# Tuning a minibinder against a protein adenylyltransferase

The target is a protein adenylyltransferase from Gammaproteobacteria.

Target sequence: MKYSIGTTEDDYEQGSDGRVLKNKLGITSETEMQEAEEYLLLQLYNYIFADEFSIERLSFQDIMVWHRKWLKPIYTWAGELRTVDMSKGDFRFAAAQFLQAQIQPFEDEFLNCYSKLNQIDFEELVSFLAKSHVEFILIHPFREGNGRMSRLLMDVLATQAGYGPLDYSLWDQHKDFYFGSIQAGVAGDYQHMERLVRNILIKAH

Starting binder: MTEREREKEASRANLARQLERITDGPEPDAVTQLEILLMMLRRWQREFGDPQNPEILDLIARTQAAIARLRQ

Backbone model:
């Protein structure tokens, strides 16, 4: 799924055949790691969306705190910005040395307005979520877990706007179209991502 | 056959090492780490079809005891 430029055998758990990142538990099986990450993600969702959803303000620091809470039990780098450049095929994510510089505009445009998301209309919300999603994917701030964090962020933003829960199964069924929509969005054409976002918002309401 | 048995023993040995790693100087997240370990021990029972394996039952009991101790 993701690649890391500069990734070496030292990044991977001994005995995992280069398939599982170094971790606190010595997990060497992809299936075991996937199950551990899913268990922890459920715990994070339960924490965030407990009996009363109570997030009143949002910052990028909150996203880093979520990542830390999710993955601290298994990765030493949980909650930290990555220090290696990464790409998926020919698609380059933000350069690691410029992550902070790209995070500030993201926060300004998409997170500082959080408290007002329940005041925008449906088509404004579709555009907002499409743009924020494309930009978060391009930033790709963490060593691992960016896809799941992008959806958690989408879930929090949508909940504030009065929508949820969201079902991403169609995105998973059409991965090539999904990634193509991200790439078009980076080039300024959000129409395809807006179609994907509209679909999950309509089904959630 | 030999490969399957080797895989089974390597997995058990790794789970035993995980228990030792977590309990030797436990982190603040140790209870959560042990809960993950219990999940993996029960997965081992299903995957290898050996739910009454005495070494696995011992690891489960020791993991549960460690959780109880750390929650005090």
């Amino acid at each position: 799924m993701k690649y890391s430029i500069g990734t070496t055998e030292d990044d991977y758990e001994q005995g995992s055949d280069g398939r599982v990142l170094k971790n606190k538990l010595g997990i060497t099986s992809e299936t075991e790691m996937q199950e551990a990450e899913e268990y922890l993600l459920l715990q994070l969702y339960n924490y965030i969306f407990a009996d009363e959803f109570s997030i009143e303000r949002l910052s990028f620091q909150d996203i880093m705190v979520w990542h830390r809470k999710w993955l601290k039990p298994i990765y030493t780098w949980a909650g930290e910005l990555r220090t290696v450049d990464m790409s998926k095929g020919d698609f380059r994510f933000a350069a690691a040395q410029f992550l902070q510089a790209q995070i500030q505009p993201f926060e300004d445009e998409f997170l500082n307005c959080y408290s007002k998301l329940n005041q925008i209309d449906f088509e404004e919300l579709v555009s907002f979520l499409a743009k924020s999603h494309v930009e978060f994917i391009l930033i790709h701030p963490f060593r691992e877990g960016n896809g799941r964090m992008s959806r958690l962020l989408m879930d929090v933003l949508a909940t504030q706007a009065g929508y949820g829960p969201l079902d991403y199964s169609l995105w998973d069924q059409h991965k090539d179209f999904y990634f193509g929509s991200i790439q078009a969005g980076v080039a300024g054409d959000y129409q395809h991502m807006e179609r994907l976002v509209r679909n999950i918002l309509i089904k959630a309401h | 056959m030999t490969e399957r048995e080797r895989e089974k023993e390597a997995s058990r040995a790794n789970l035993a090492r995980q228990l030792e790693r977590i309990t030797d100087g436990p982190e603040p997240d140790a209870v959560t780490q042990l809960e993950i370990l219990l999940m993996m021990l029960r997965r081992w029972q299903r995957e290898f079809g050996d739910p009454q394996n005495p070494e696995i039952l011992d690891l489960i009991a020791r993991t549960q005891a460690a959780i109880a101790r750390l929650r005090q």

All structures and binding effects here are model predictions, so don't read them as experimental results.

## The binder's loop and flanking helices

Round 1 makes two binder swaps, D29->W in the loop and Q33->Y in helix 2. Both original residues touch target P73, and Q33 also hydrogen-bonds to that proline's backbone and rests against target L25. The pair is predicted to give a far poorer binder than the start, which remains the current lead. The binder can no longer be placed reliably, so there are no contacts to interpret. The aromatic rings may simply be too bulky here.

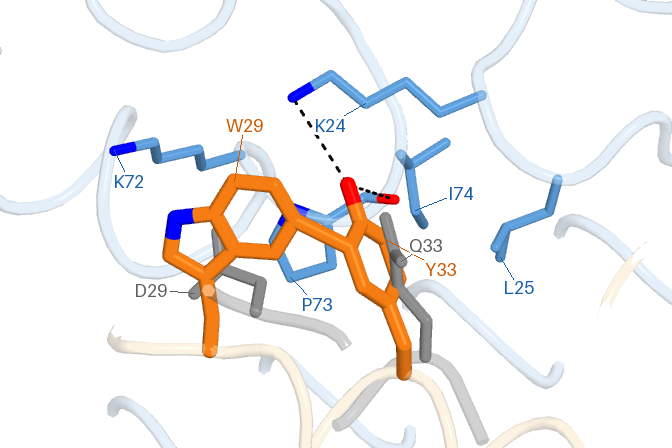
Binder swaps D29->W and Q33->Y near target L25, K72 and P73, with old side chains gray, new ones orange and target residues blue. Only one of the repeated predictions is pictured each time, with dashes for its possible hydrogen bonds; the discussion ignores those that don't recur across predictions.

Round 2 tries S11->N in helix 1, where serine only grazes target E32. Predicted affinity shows no real departure from the current lead, and S11 stays. Asparagine finds no lasting partner, which suggests a peripheral position.

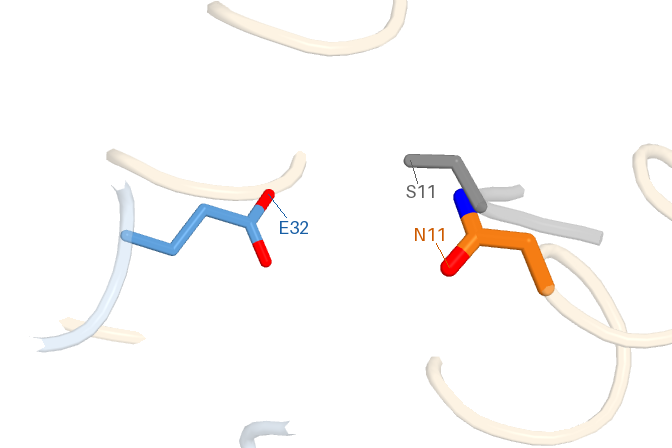
Binder swap S11->N beside target E32.

Round 3 pairs N14->Y with Q18->Y in helix 1. Binder N14 hydrogen-bonds to the backbone of target G26, while Q18 leans on target L25. The thing to know about this pair is that it weakens the modelled interaction, so it is dropped. Y14 now hydrogen-bonds to the backbone of target L25 and touches target G26. Y18 still meets target L25, but binder I22 loses it. The rings may shift how the helix sits, though this round cannot separate their effects.

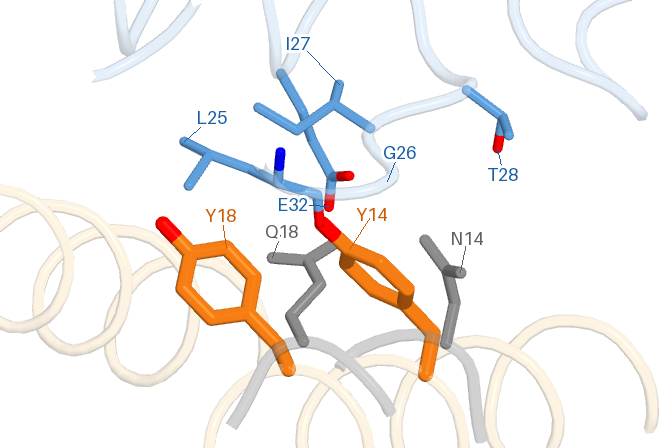
Binder swaps N14->Y and Q18->Y with target L25, G26, I27 and E32.

## Along the binder's second helix

Round 4 combines M39->L and M40->W. Binder M39 lies against target E35 and Y39, and M40 against target I27 and E32. The computed binding call is much weakened relative to the current lead, so both methionines stay. L39 keeps only target Y39. W40 adds target L25 and A36 and a hydrogen bond to the target's E32 backbone, while binder N14 loses its hydrogen bond. Tryptophan might be crowding helix 1 aside, but either swap could be responsible.

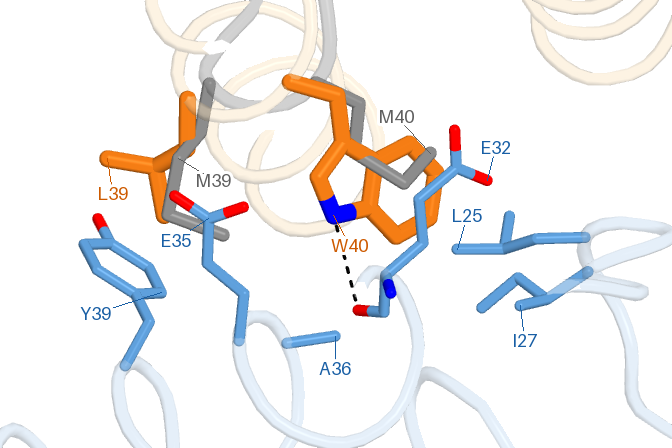
Binder swaps M39->L and M40->W with target L25, I27, E32, E35 and Y39.

Round 5 tries Q33->L and M39->I, replacing the glutamine bonded to the target's P73 backbone and the methionine spanning target E35 and Y39. Following these swaps, the binder is expected to bind far less tightly, and neither is kept. L33 touches only target P73, and I39 only target Y39. Binder N14, R21 and R43 gain hydrogen bonds, but binder I22 and E27 let go of target L25 and K24, respectively. One plausible cause is that leucine's side chain cannot donate a hydrogen bond.

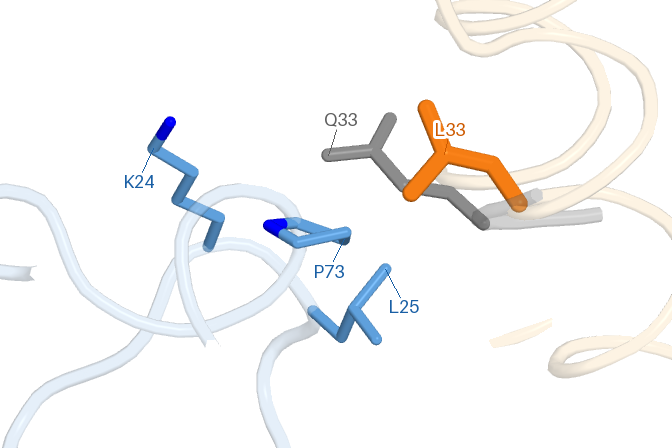
Binder swap Q33->L with target K24, L25 and P73.

Round 6 makes R43->V. This arginine contacts target T31 and forms salt bridges with target E32 and E35. Valine here likely makes a poorer binder than the current lead, by prediction, so R43 stays. V43 merely touches target E32, and binder R46 takes up a bridge to target E35. A short, neutral side chain seems a poor match for this acidic patch.

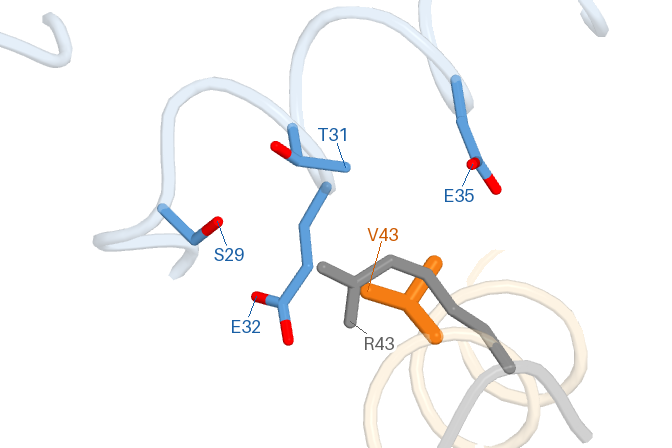
Binder swap R43->V with target T31, E32 and E35.

## Around target I27 and E32

Round 7 tests Q18->Y alone, replacing the glutamine that leans on target L25. Predicted affinity improves, and this design becomes the current lead. Y18 reaches target G26, I27 and E32, hydrogen-bonding to the last. Binder R17 replaces N14 in bonding to the target's G26 backbone, and binder I36 loses target L25. A longer side chain with a polar tip probably helps by spanning from the target's loop to its helix. This also points to N14->Y as the liability in round 3, at least alongside Y18.

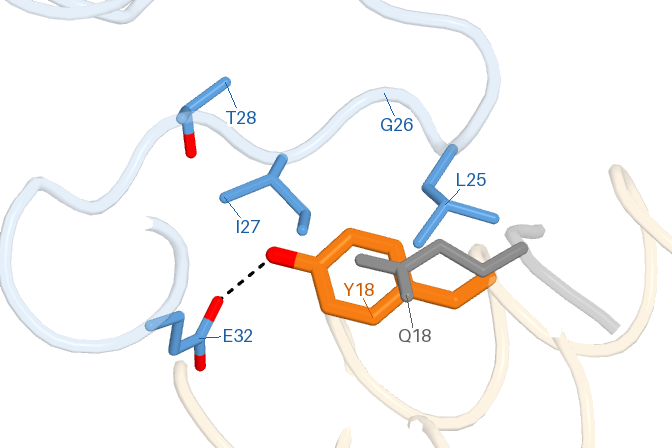
Binder swap Q18->Y with target G26, I27 and E32.

Round 8 adds M40->H, where methionine nestles against target I27 and E32. What matters about this swap is that it weakens the predicted interaction, so it is set aside. H40 keeps both neighbors and hydrogen-bonds to the target's E32 backbone, so the local contacts don't explain the decline. Changes farther off may contribute, including the loss of binder R17's bond to target G26.

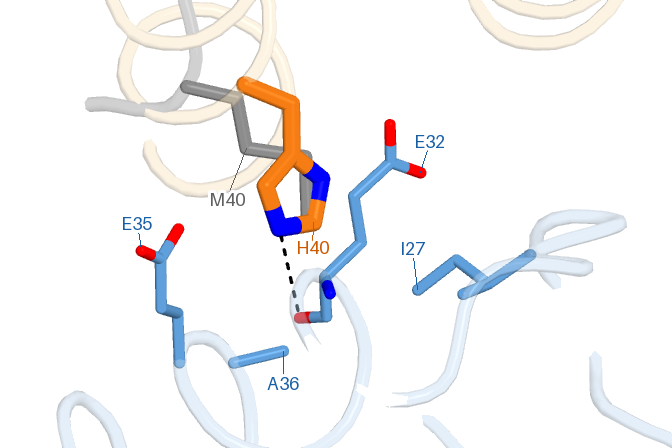
Binder swap M40->H with target I27, E32 and A36.

Round 9 combines Y18->R with M40->H. Both outgoing residues touch target I27 and E32, and the tyrosine also meets target G26. The computed binding call is improved relative to the current lead, and both swaps carry forward. R18 runs along target L25, G26 and I27, hydrogen-bonds to the L25 backbone and forms a salt bridge with target E32. H40 bonds to the target's E32 backbone, and binder N14 and I36 recover their earlier contacts as R17 disengages.

Only position 18 differs from round 8, so arginine earns the credit when H40 is present. Its flexible stem and positive tip probably suit a loop next to an acid. Whether histidine beats methionine alongside R18 is untested.

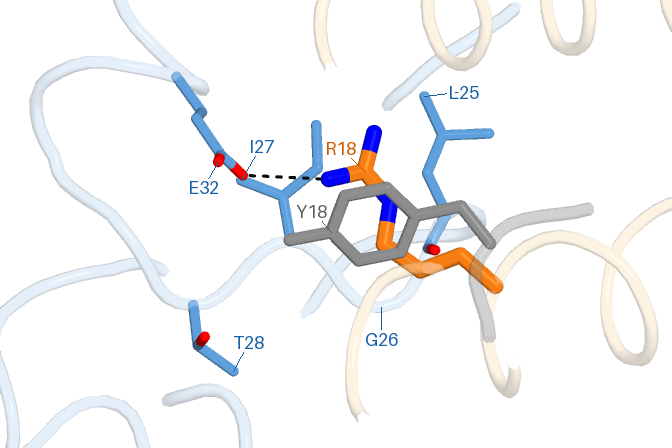
Binder swap Y18->R with target L25, G26, I27 and E32.

## Target Y39 and the loops around K24 and P73

Round 10 pairs E27->D in the loop with M39->I in helix 2. Binder E27 rests on target K24 and forms a salt bridge with it, while M39 covers target E35 and Y39. With these swaps, the binder is expected to bind about as tightly as the current lead, which stands. D27 keeps the bridge and I39 keeps target Y39, apparently enough at both sites. That casts suspicion on Q33->L in round 5.

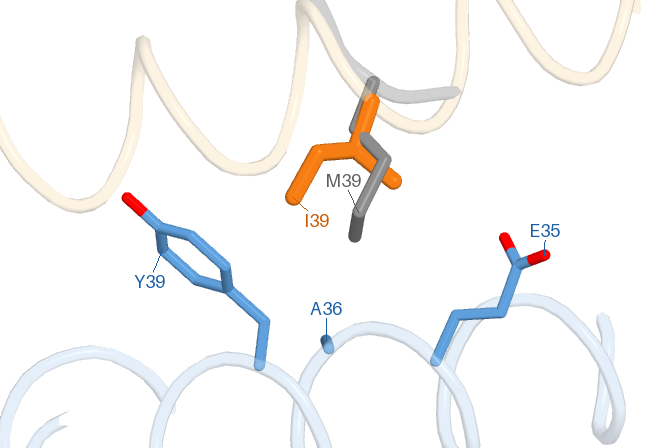
Binder swap M39->I with target E35, A36 and Y39.

Round 11 makes E35->D in the binder's helix 2, where glutamate hydrogen-bonds to target Y39. The prediction puts it on par with the current lead, so it is not adopted. D35 touches the tyrosine without that bond, suggesting the bond adds little.

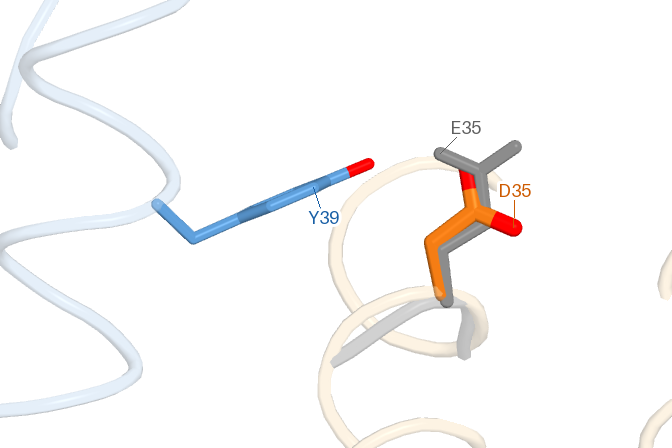
Binder swap E35->D beside target Y39.

Round 12 isolates E27->D, shortening the acid that lies against target K24. Modelled affinity holds roughly level, and E27 stays. Aspartate gives up the close packing but preserves the salt bridge, so reach seems unimportant here.

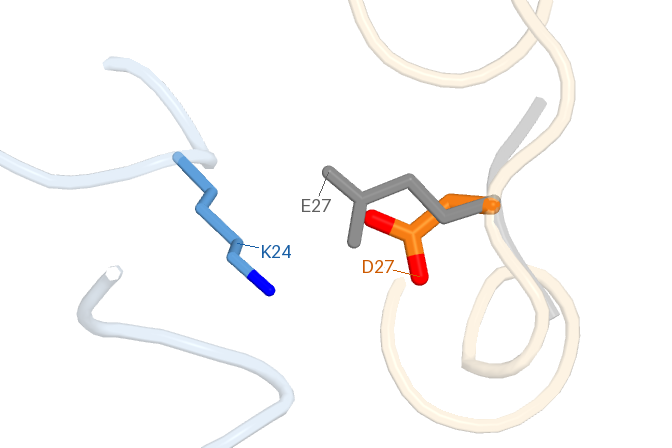
Binder swap E27->D beside target K24.

Round 13 tries D29->E in the loop. In the current lead, D29 touches target P73 and forms a salt bridge with target K72. The takeaway is that this swap leaves the predicted interaction essentially alone, and it is not kept. E29 retains those contacts and also lies against target K72, apparently to no extra benefit.

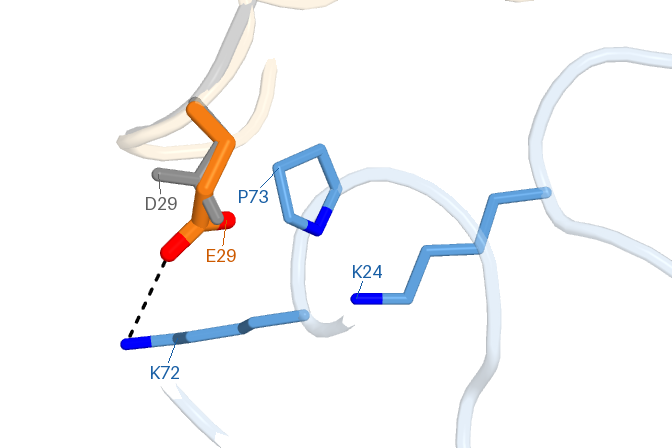
Binder swap D29->E with target K24, K72 and P73.

Round 14 tests Q33->L alone. The glutamine contacts target L25 and P73 and hydrogen-bonds to the latter's backbone. The computed call is sharply weakened binding, so Q33 stays. Leucine touches both neighbors but loses the bond. Binder R18 also slips off target G26, and binder R21 loses target E13 and N23. The amide probably anchors the pose, which fits the large declines in rounds 1 and 5.

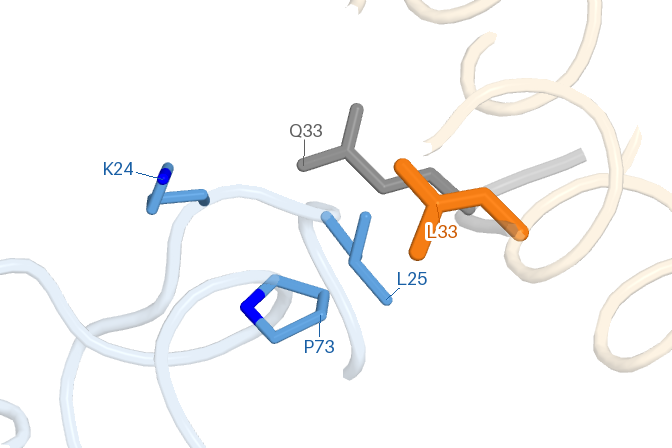
Binder swap Q33->L with target K24, L25 and P73.

Round 15 makes R21->K in helix 1. The arginine forms a salt bridge with target E13, hydrogen-bonds to the target's N23 and K24 backbones, and touches target K24 and G26. After the swap, binding is expected to be about as tight as before, and R21 stays. Lysine retains only its contact with target K24, so those polar links may be worth little in competition with water.

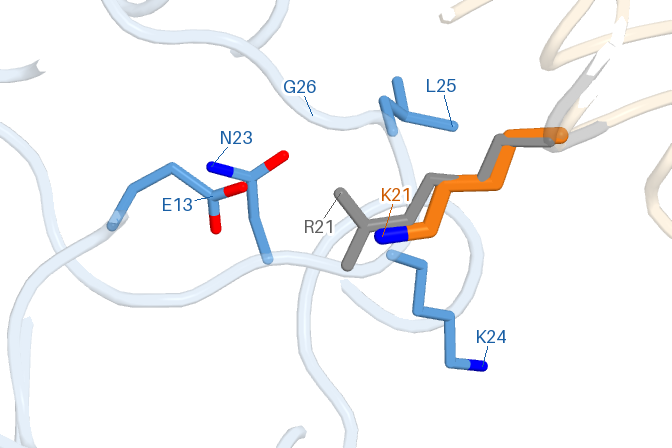
Binder swap R21->K with target E13, N23, K24 and G26.

Round 16 tries D29->G, removing the loop side chain that meets target K72 and P73. The result is a binder predicted to roughly match the current lead, which is retained. Glycine makes no persistent contact, suggesting that this salt bridge is dispensable.

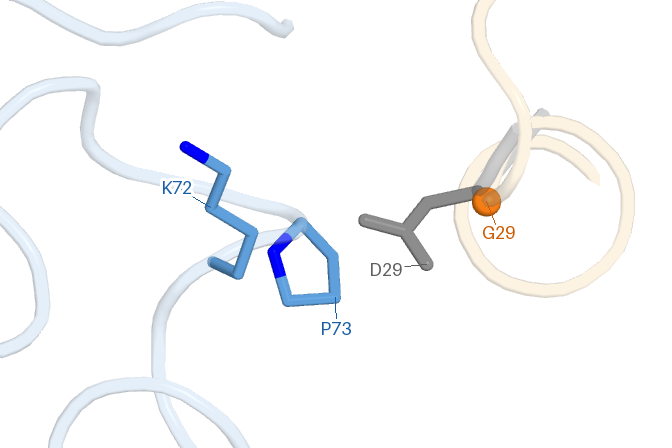
Binder swap D29->G with target K72 and P73.

## The whole interface

The best design comes from round 9. It carries Q18->R and M40->H relative to the start and is predicted to bind far better.

Final binder: MTEREREKEASRANLARRLERITDGPEPDAVTQLEILLMHLRRWQREFGDPQNPEILDLIARTQAAIARLRQ

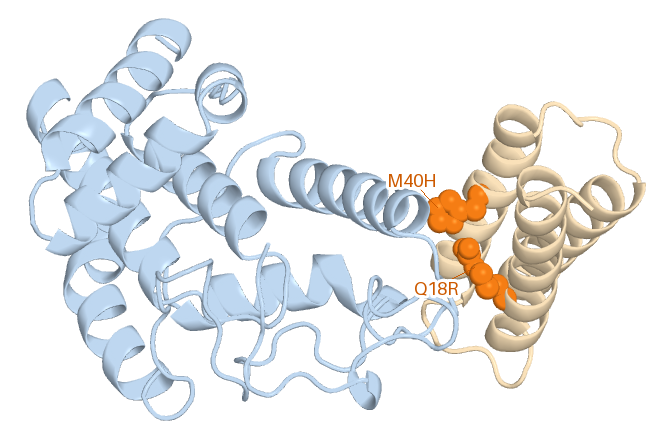
The final complex, with the target pale blue, the binder pale orange and the side chains changed by Q18->R and M40->H as orange spheres.

The predictions favor glutamine at binder position 33 to bond with the target's P73 backbone, and arginine at 43 for the acidic patch around target E35. At binder position 18 they favor a long side chain whose tip engages target E32, with arginine ahead of tyrosine alongside H40. Histidine at 40 has no demonstrated benefit of its own. Binder I22 and I36 provide hydrophobic contact with target L25, though neither is varied.

Binder positions 11, 21, 27, 29, 35 and 39 tolerate modest swaps without predicted gain. The predictions argue against trading Q33 for leucine, replacing R43 with valine, or introducing the aromatic-containing pairs tried at binder positions 14 and 18, 29 and 33, or 39 and 40.